Nanobody mutations against a DUF2577 domain-containing protein

A protein surface built from β-strands poses a mixed chemical problem. Nonpolar side chains need shelter from water, exposed backbone groups need hydrogen-bond partners, and the charged residues around them are costly to bury unpaired. Here that surface belongs to a DUF2577 domain-containing protein from Lysinibacillus fusiformis, possibly one domain of it, and the binder is a nanobody. Nothing below is measured: every structure and every outcome is a computed prediction.

Target sequence: MMFKERENVKSEFIVVGKVLQTAPLKVADGAEISVDEGDELIVTKTIKTLIQSGELKIDDKVLMISDNGKYAAIDKVV

Starting nanobody: QVQLQESGGGLVQAGGSLRLSCAASEHLDSLGTLGWFRQAPGKEREFVAAIVKLIDLTYYADSVKGRFTISRDNAKRTQYLQMSSLKPEDTAVYYCAANRRNLLSKSPERFAYWGQGTQVTVSS

Numbering runs sequentially along each chain and follows no antibody scheme. In the starting model, the binder's CDR2 loop lays Leu54 and Ile55 against target Val16 and Lys61. In CDR3, Asn102 and residue 104, a leucine, pair their backbones with target Val16 and Ile14, while Leu103 and Arg110 touch target Phe13. Binder Arg101 forms a salt bridge with target Asp29 and hydrogen bonds to target Ser66 and Tyr71. Each round mutates the binder and is compared with the template, the best design up to that point.

Round 1. What is predicted to happen to binding with arginine 100 to asparagine and leucine 104 to glutamine is that it goes down. In the template, Arg100 only grazes the target's Gly30–Glu32 loop, whereas Leu104 covers target Ile14 and Val16. The variant cannot be placed reliably on the target, so its contacts are unknown. An amide plausibly suits that nonpolar patch poorly, but the lost charge at 100 may also matter.

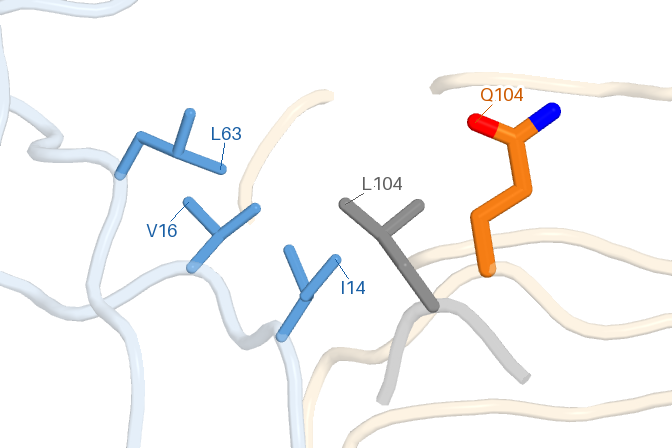
Leucine 104 to glutamine beside target Ile14, Val16 and Leu63, with the old side chain gray, the new one orange and target residues blue. In every panel, a dashed line is a polar contact in that particular model; the text follows the consensus of the predictions, so the two can differ.

Round 2. With leucine 54 to tryptophan and leucine 104 to phenylalanine applied, predicted binding is enhanced. Trp54 keeps the leucine's contacts with target Val16, Gly17, Lys18 and Lys61 and extends to Ala28 and Gly30. Glycines leave room for a flat ring to approach the backbone, which may suit the indole. Phe104 keeps the backbone bond and contact with target Ile14 but gives up Val16, which binder Val52 now touches. Both mutations enter the template, though this round cannot divide the credit.

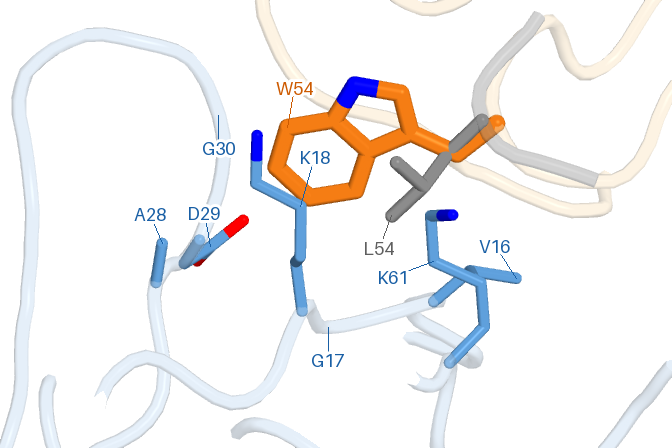
Leucine 54 to tryptophan among target Val16, Gly17, Lys18, Ala28, Gly30 and Lys61.

Round 3. If the binder takes on isoleucine 55 to alanine and phenylalanine 104 to tryptophan, its engagement with the target will likely be impaired. Ile55 reaches target Val16, Lys61, Val77 and Val78, while alanine merely brushes Val16 and Val77. Trp104 does what phenylalanine does at target Ile14. Lost nonpolar contact at 55 is the more visible explanation, and new contacts from binder Trp54 and Asn102 to target Asp29 apparently do not compensate.

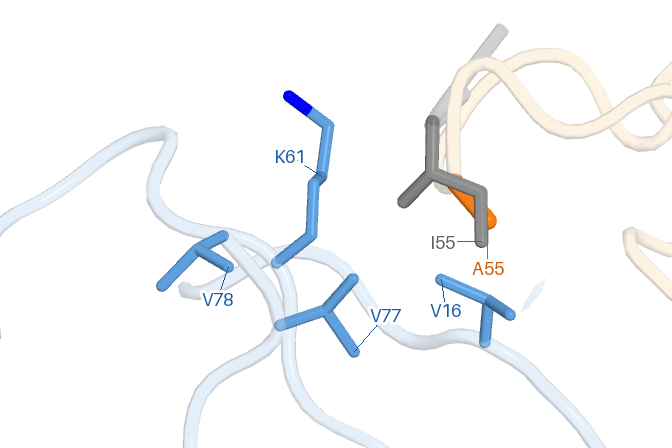
Isoleucine 55 to alanine near target Val16, Lys61, Val77 and Val78.

Round 4. With leucine 103 to asparagine and phenylalanine 104 to leucine, computed binding goes down. Leu103 rests against target Phe13, but asparagine leaves that ring and makes only glancing contact with Ile14 and Val15. Leu104 preserves the interactions with target Ile14. Although binder Trp54 gains target Asp29 and Arg101 bonds to target Tyr71, taking a hydrophobic partner away from Phe13 probably costs more. The smaller residue at 104 could contribute too.

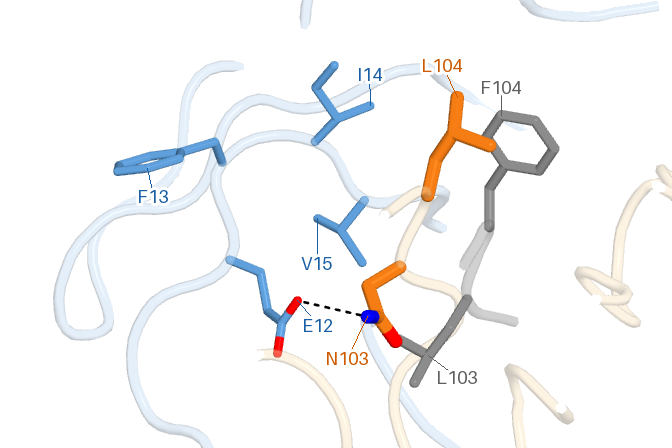
Leucine 103 to asparagine and phenylalanine 104 to leucine along target Glu12, Phe13, Ile14 and Val15.

Round 5. With arginine 100 to lysine and phenylalanine 104 to methionine applied, binding is presumably maintained at about the same level. Arg100 only skims target Gly30, whereas lysine forms a salt bridge with target Glu32. Flexible, nonpolar Met104 retains the backbone bond and contact with target Ile14. Either both mutations are nearly neutral or their effects cancel, and the template is unchanged.

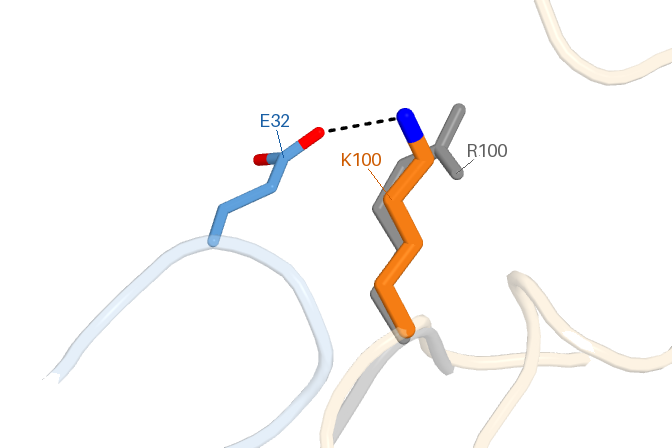
Arginine 100 to lysine beside target Glu32.

Round 6. If the binder takes on tryptophan 54 to leucine and arginine 110 to aspartate, its engagement will likely be impaired. Leu54 falls short of target Ala28 and Gly30. Asp110 still touches target Lys10 and Phe13, but trades arginine's hydrogen bonds to the Lys10 and Glu12 backbone for a salt bridge with Lys10. Binder Arg101 also loses target Phe13. The new ion pair does not appear to offset these losses.

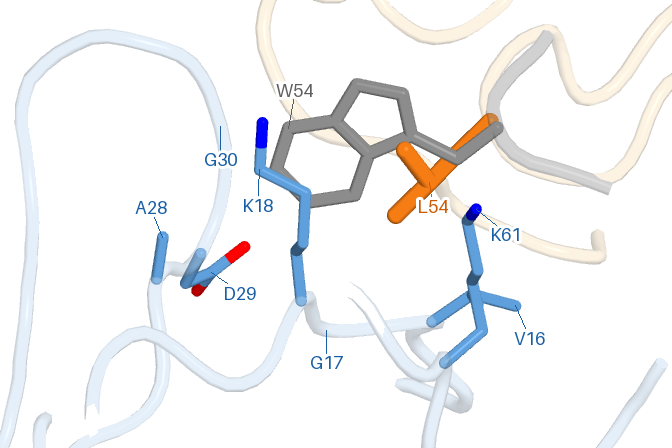
Tryptophan 54 to leucine among target Val16, Gly17, Lys18, Ala28, Gly30 and Lys61.

Round 7. What is predicted to happen to binding with phenylalanine 104 to asparagine and arginine 110 to glycine is that it goes down sharply. The mutations remove the ring that lies on target Ile14 and the side chain that spans target Lys10, Glu12 and Phe13. No dependable arrangement of the complex emerges. As in round 1, an amide at 104 accompanies the loss of a defined pose, though glycine could also loosen CDR3.

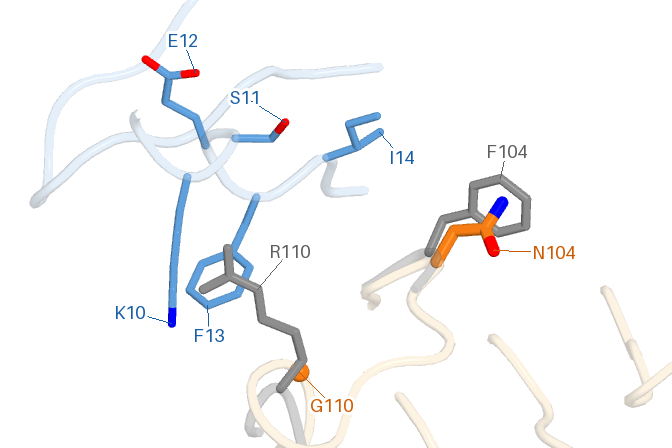
Arginine 110 to glycine and phenylalanine 104 to asparagine along target Lys10 to Ile14.

Round 8. With valine 52 to isoleucine and leucine 103 to isoleucine applied, predicted binding is enhanced. The partners stay the same: residue 52 touches target Val16, and residue 103 touches target Phe13. The contacts therefore do not explain the gain. An added carbon at 52 may fill space better, or isoleucine at 103 may favor an extended backbone. Both mutations are carried into the template.

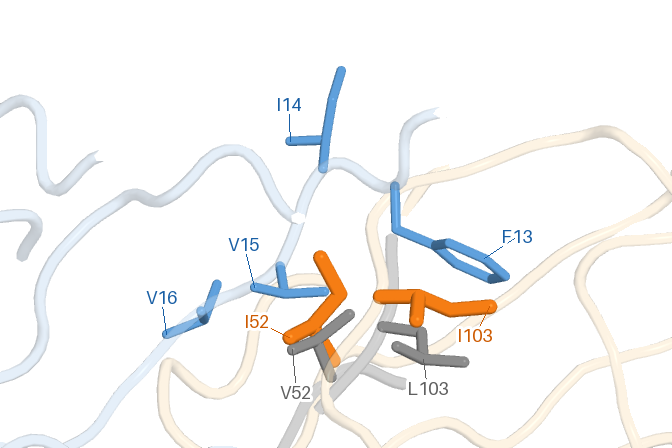
Leucine 103 to isoleucine and valine 52 to isoleucine beside target Phe13, Ile14, Val15 and Val16.

Round 9. If the binder takes on tryptophan 54 to aspartate and isoleucine 103 to valine, its engagement will likely be severely impaired. The model no longer settles on a trustworthy position for the binder. Aspartate might seem a match for target Lys18 and Lys61, but it cannot replace the indole's broad cover from Val16 to Gly30, and burying a carboxylate is costly. Valine also shortens the side chain facing target Phe13, so the cause may be shared.

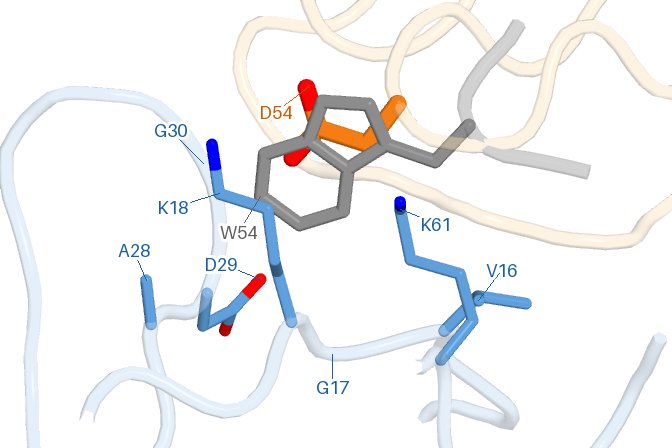
Tryptophan 54 to aspartate among target Val16, Gly17, Lys18, Ala28, Asp29, Gly30 and Lys61.

Round 10. With phenylalanine 104 to isoleucine alone, computed binding goes down steeply. Phe104 lies against target Ile14 and hydrogen bonds to its backbone, whereas the variant yields no reliable complex. Hydrophobicity is evidently not enough. Leucine, methionine and tryptophan all retain these interactions in earlier variants, and none branches at the β-carbon, so isoleucine's branch may crowd the paired backbones.

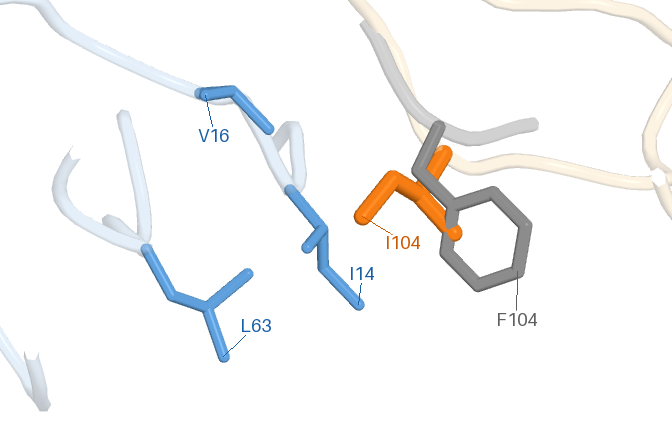
Phenylalanine 104 to isoleucine near target Ile14, Val16 and Leu63.

Round 11. With arginine 100 to glutamate and arginine 110 to histidine applied, binding is presumably much reduced. Glu100 touches target Ala31, bringing a negative charge close to target Glu32. His110 stays on target Phe13 but lacks arginine's bond to the Glu12 backbone. Binder Trp54 gains target Asp29, yet Ile52 loses Val16, Ile103 loses Phe13, and Arg101 loses its bond to Ser66. These scattered losses suggest that the whole interface shifts.

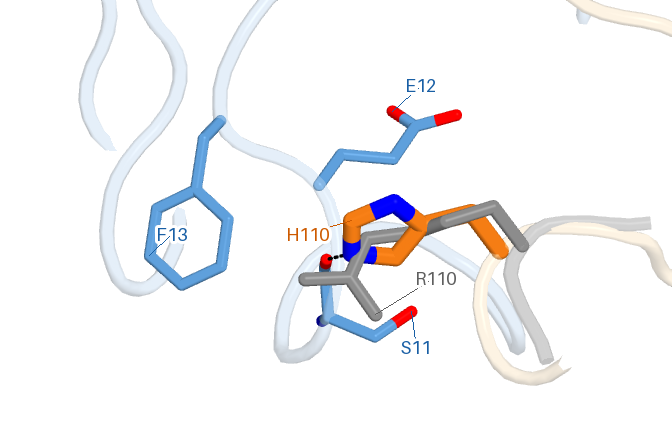
Arginine 110 to histidine beside target Ser11, Glu12 and Phe13.

Round 12. If the binder takes on arginine 110 to alanine, its engagement will likely be enhanced. Alanine gives up the hydrogen bond to the target's Glu12 backbone but still touches Phe13, and binder Arg100 now forms a salt bridge with target Glu32. A methyl group seems sufficient here, and removing a long, flexible side chain may let CDR3 seat better. Ala110 joins the template.

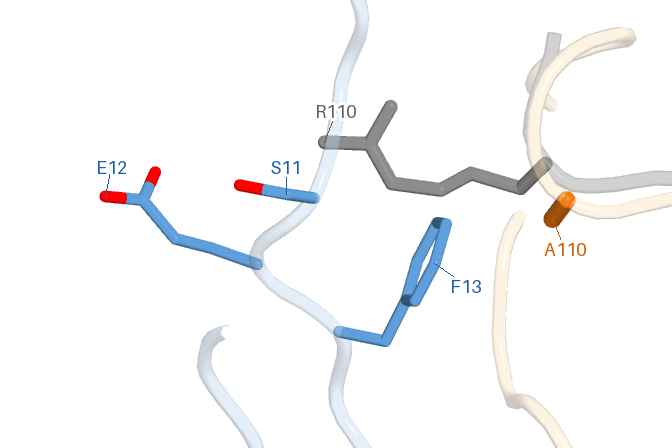
Arginine 110 to alanine beside target Ser11, Glu12 and Phe13.

Round 13. What is predicted to happen to binding with arginine 100 to glutamate is that it drops a long way. The salt bridge with target Glu32 disappears, and glutamate lies against target Ala31 instead. New contacts from binder Trp54 and Asn102 to target Asp29 do not rescue it. Repulsion from the acidic Asp29–Glu32 stretch is the likely reason, and this mutation could account for much of the loss in round 11.

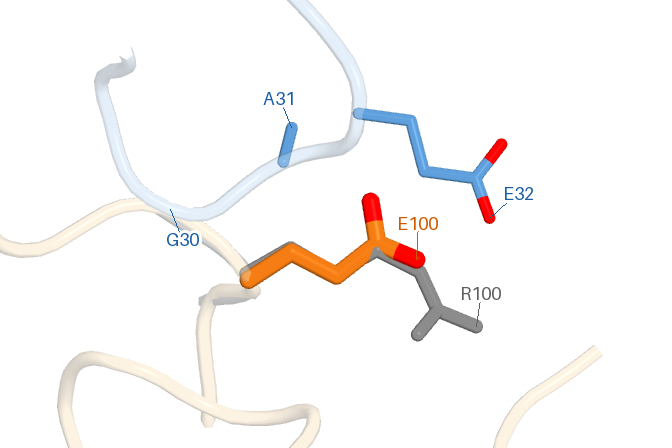
Arginine 100 to glutamate beside target Gly30, Ala31 and Glu32.

Round 14. With serine 107 to alanine applied, binding is presumably about the same. Ser107 has no lasting contact with the target, while alanine touches target Lys10. A small contact with a flexible loop residue appears to be worth little, and the template keeps serine.

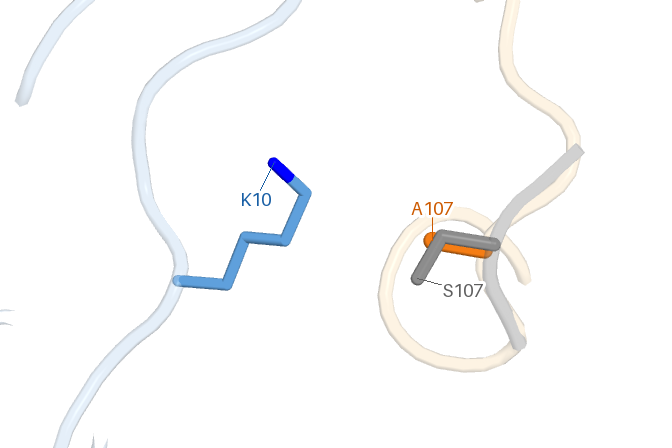
Serine 107 to alanine beside target Lys10.

Round 15. If the binder takes on isoleucine 103 to valine and alanine 110 to leucine, its engagement will likely be greatly impaired. Both new residues touch target Phe13, and Val103 adds target Val15. The damage appears nearby: binder Asn102 no longer rests against target Val16, nor Phe104 against Ile14, and Arg101 switches its hydrogen bond from target Ser66 to Tyr71. Binder Trp54 and Ile55 pick up target Asp29 and Val77. Redistributing bulk around Phe13 may displace CDR3, but neither mutation is tested alone.

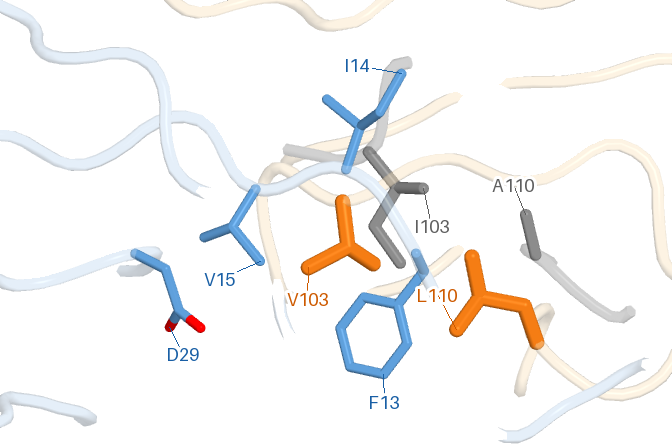
Isoleucine 103 to valine and alanine 110 to leucine near target Phe13, Ile14, Val15 and Asp29.

Round 16. With tryptophan 54 to arginine and serine 105 to arginine, computed binding goes down heavily. The variant has no well-defined position on the target. Arginine at 54 would replace the indole with a positive charge near target Lys18 and Lys61, which plausibly repel it. Ser105 makes no persistent target contact, although a much larger residue there could still interfere.

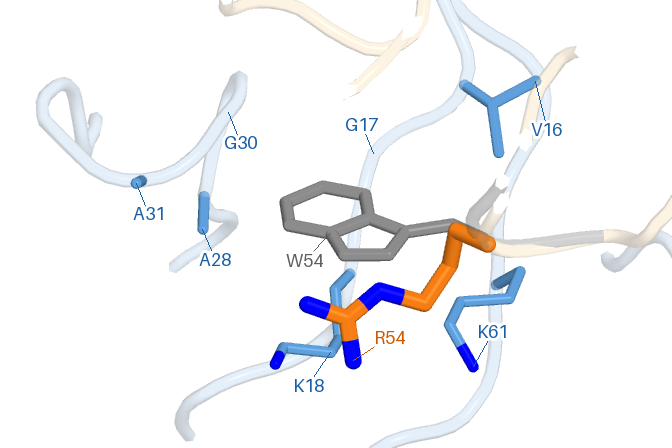
Tryptophan 54 to arginine, laid onto the template's pose, among target Val16, Lys18, Ala28, Gly30 and Lys61.

Round 17. With tryptophan 54 to leucine applied by itself, predicted binding is reduced. Leucine keeps target Val16, Gly17, Lys18 and Lys61 but loses Ala28 and Gly30, while binder Ile55 gains target Val77. This isolates the benefit of tryptophan, probably its longer reach, and suggests that position 54 contributes to the outcomes of rounds 2 and 6.

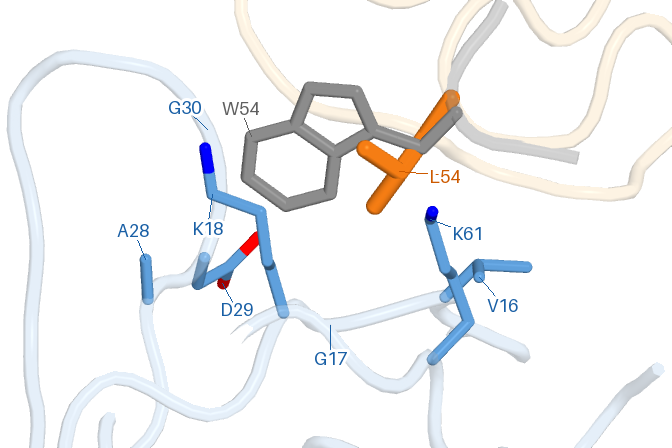
Tryptophan 54 to leucine beside target Val16, Gly17, Lys18, Ala28, Gly30 and Lys61.

Round 18. If the binder takes on tryptophan 54 to leucine and serine 107 to asparagine, its engagement will likely be impaired. Leu54 again misses target Ala28 and Gly30, and binder Ile55 again reaches target Val77. Asn107, like serine, stays essentially clear of the target. Given round 17, the missing indole is enough to explain the result.

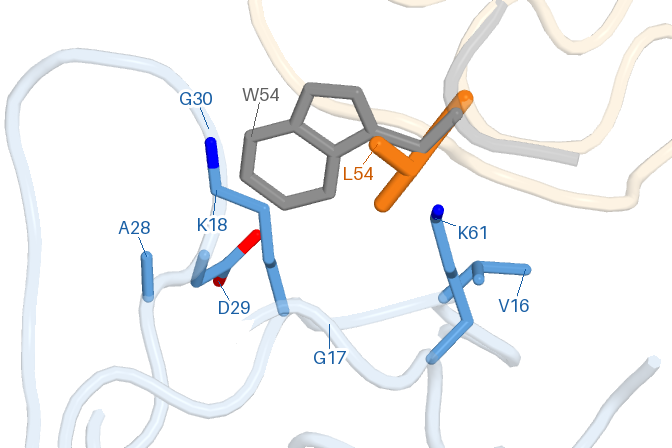
Tryptophan 54 to leucine with target Val16, Gly17, Lys18, Ala28, Asp29, Gly30 and Lys61.

The best design overall is the template from round 12, which differs from the start by Ile52, Trp54, Ile103, Phe104 and Ala110. It is predicted to bind far better than the starting nanobody, although confidence in its modelled interface is only moderate.

Final nanobody: QVQLQESGGGLVQAGGSLRLSCAASEHLDSLGTLGWFRQAPGKEREFVAAIIKWIDLTYYADSVKGRFTISRDNAKRTQYLQMSSLKPEDTAVYYCAANRRNIFSKSPEAFAYWGQGTQVTVSS

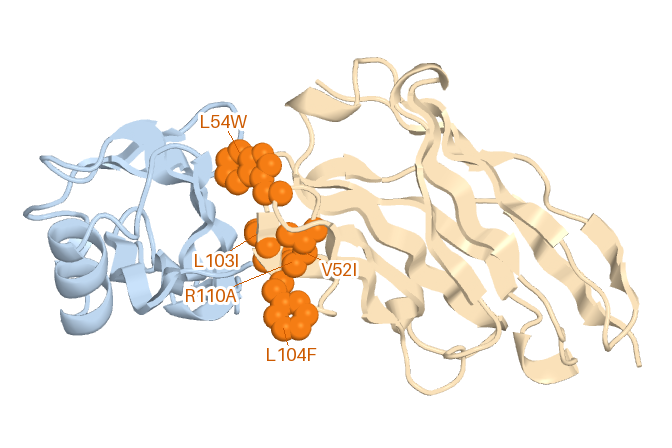
The whole final complex, with the target pale blue, the binder pale orange and the side chains that differ from the start as orange spheres.

The predictions favor a binder that pairs its backbone with target Ile14 and Val16, through positions 104 and 102, and surrounds that pairing with well-fitted nonpolar side chains. In CDR2, they favor tryptophan at 54, reaching target Ala28 and Gly30, with isoleucines at 52 and 55 over target Val16. In CDR3, they favor phenylalanine or perhaps methionine at 104, and isoleucine at 103 with a small alanine at 110 against target Phe13. Positive charge belongs at 100 and 101, facing target Glu32 and Asp29, while position 107 seems to matter little.

The clearest things to avoid, each predicted to weaken binding on its own, are glutamate at 100, isoleucine at 104 and leucine in place of Trp54. Charged residues at 54, amides at 103 or 104, alanine at 55, valine at 103 and leucine at 110 also look unfavorable, though each is seen only alongside another mutation.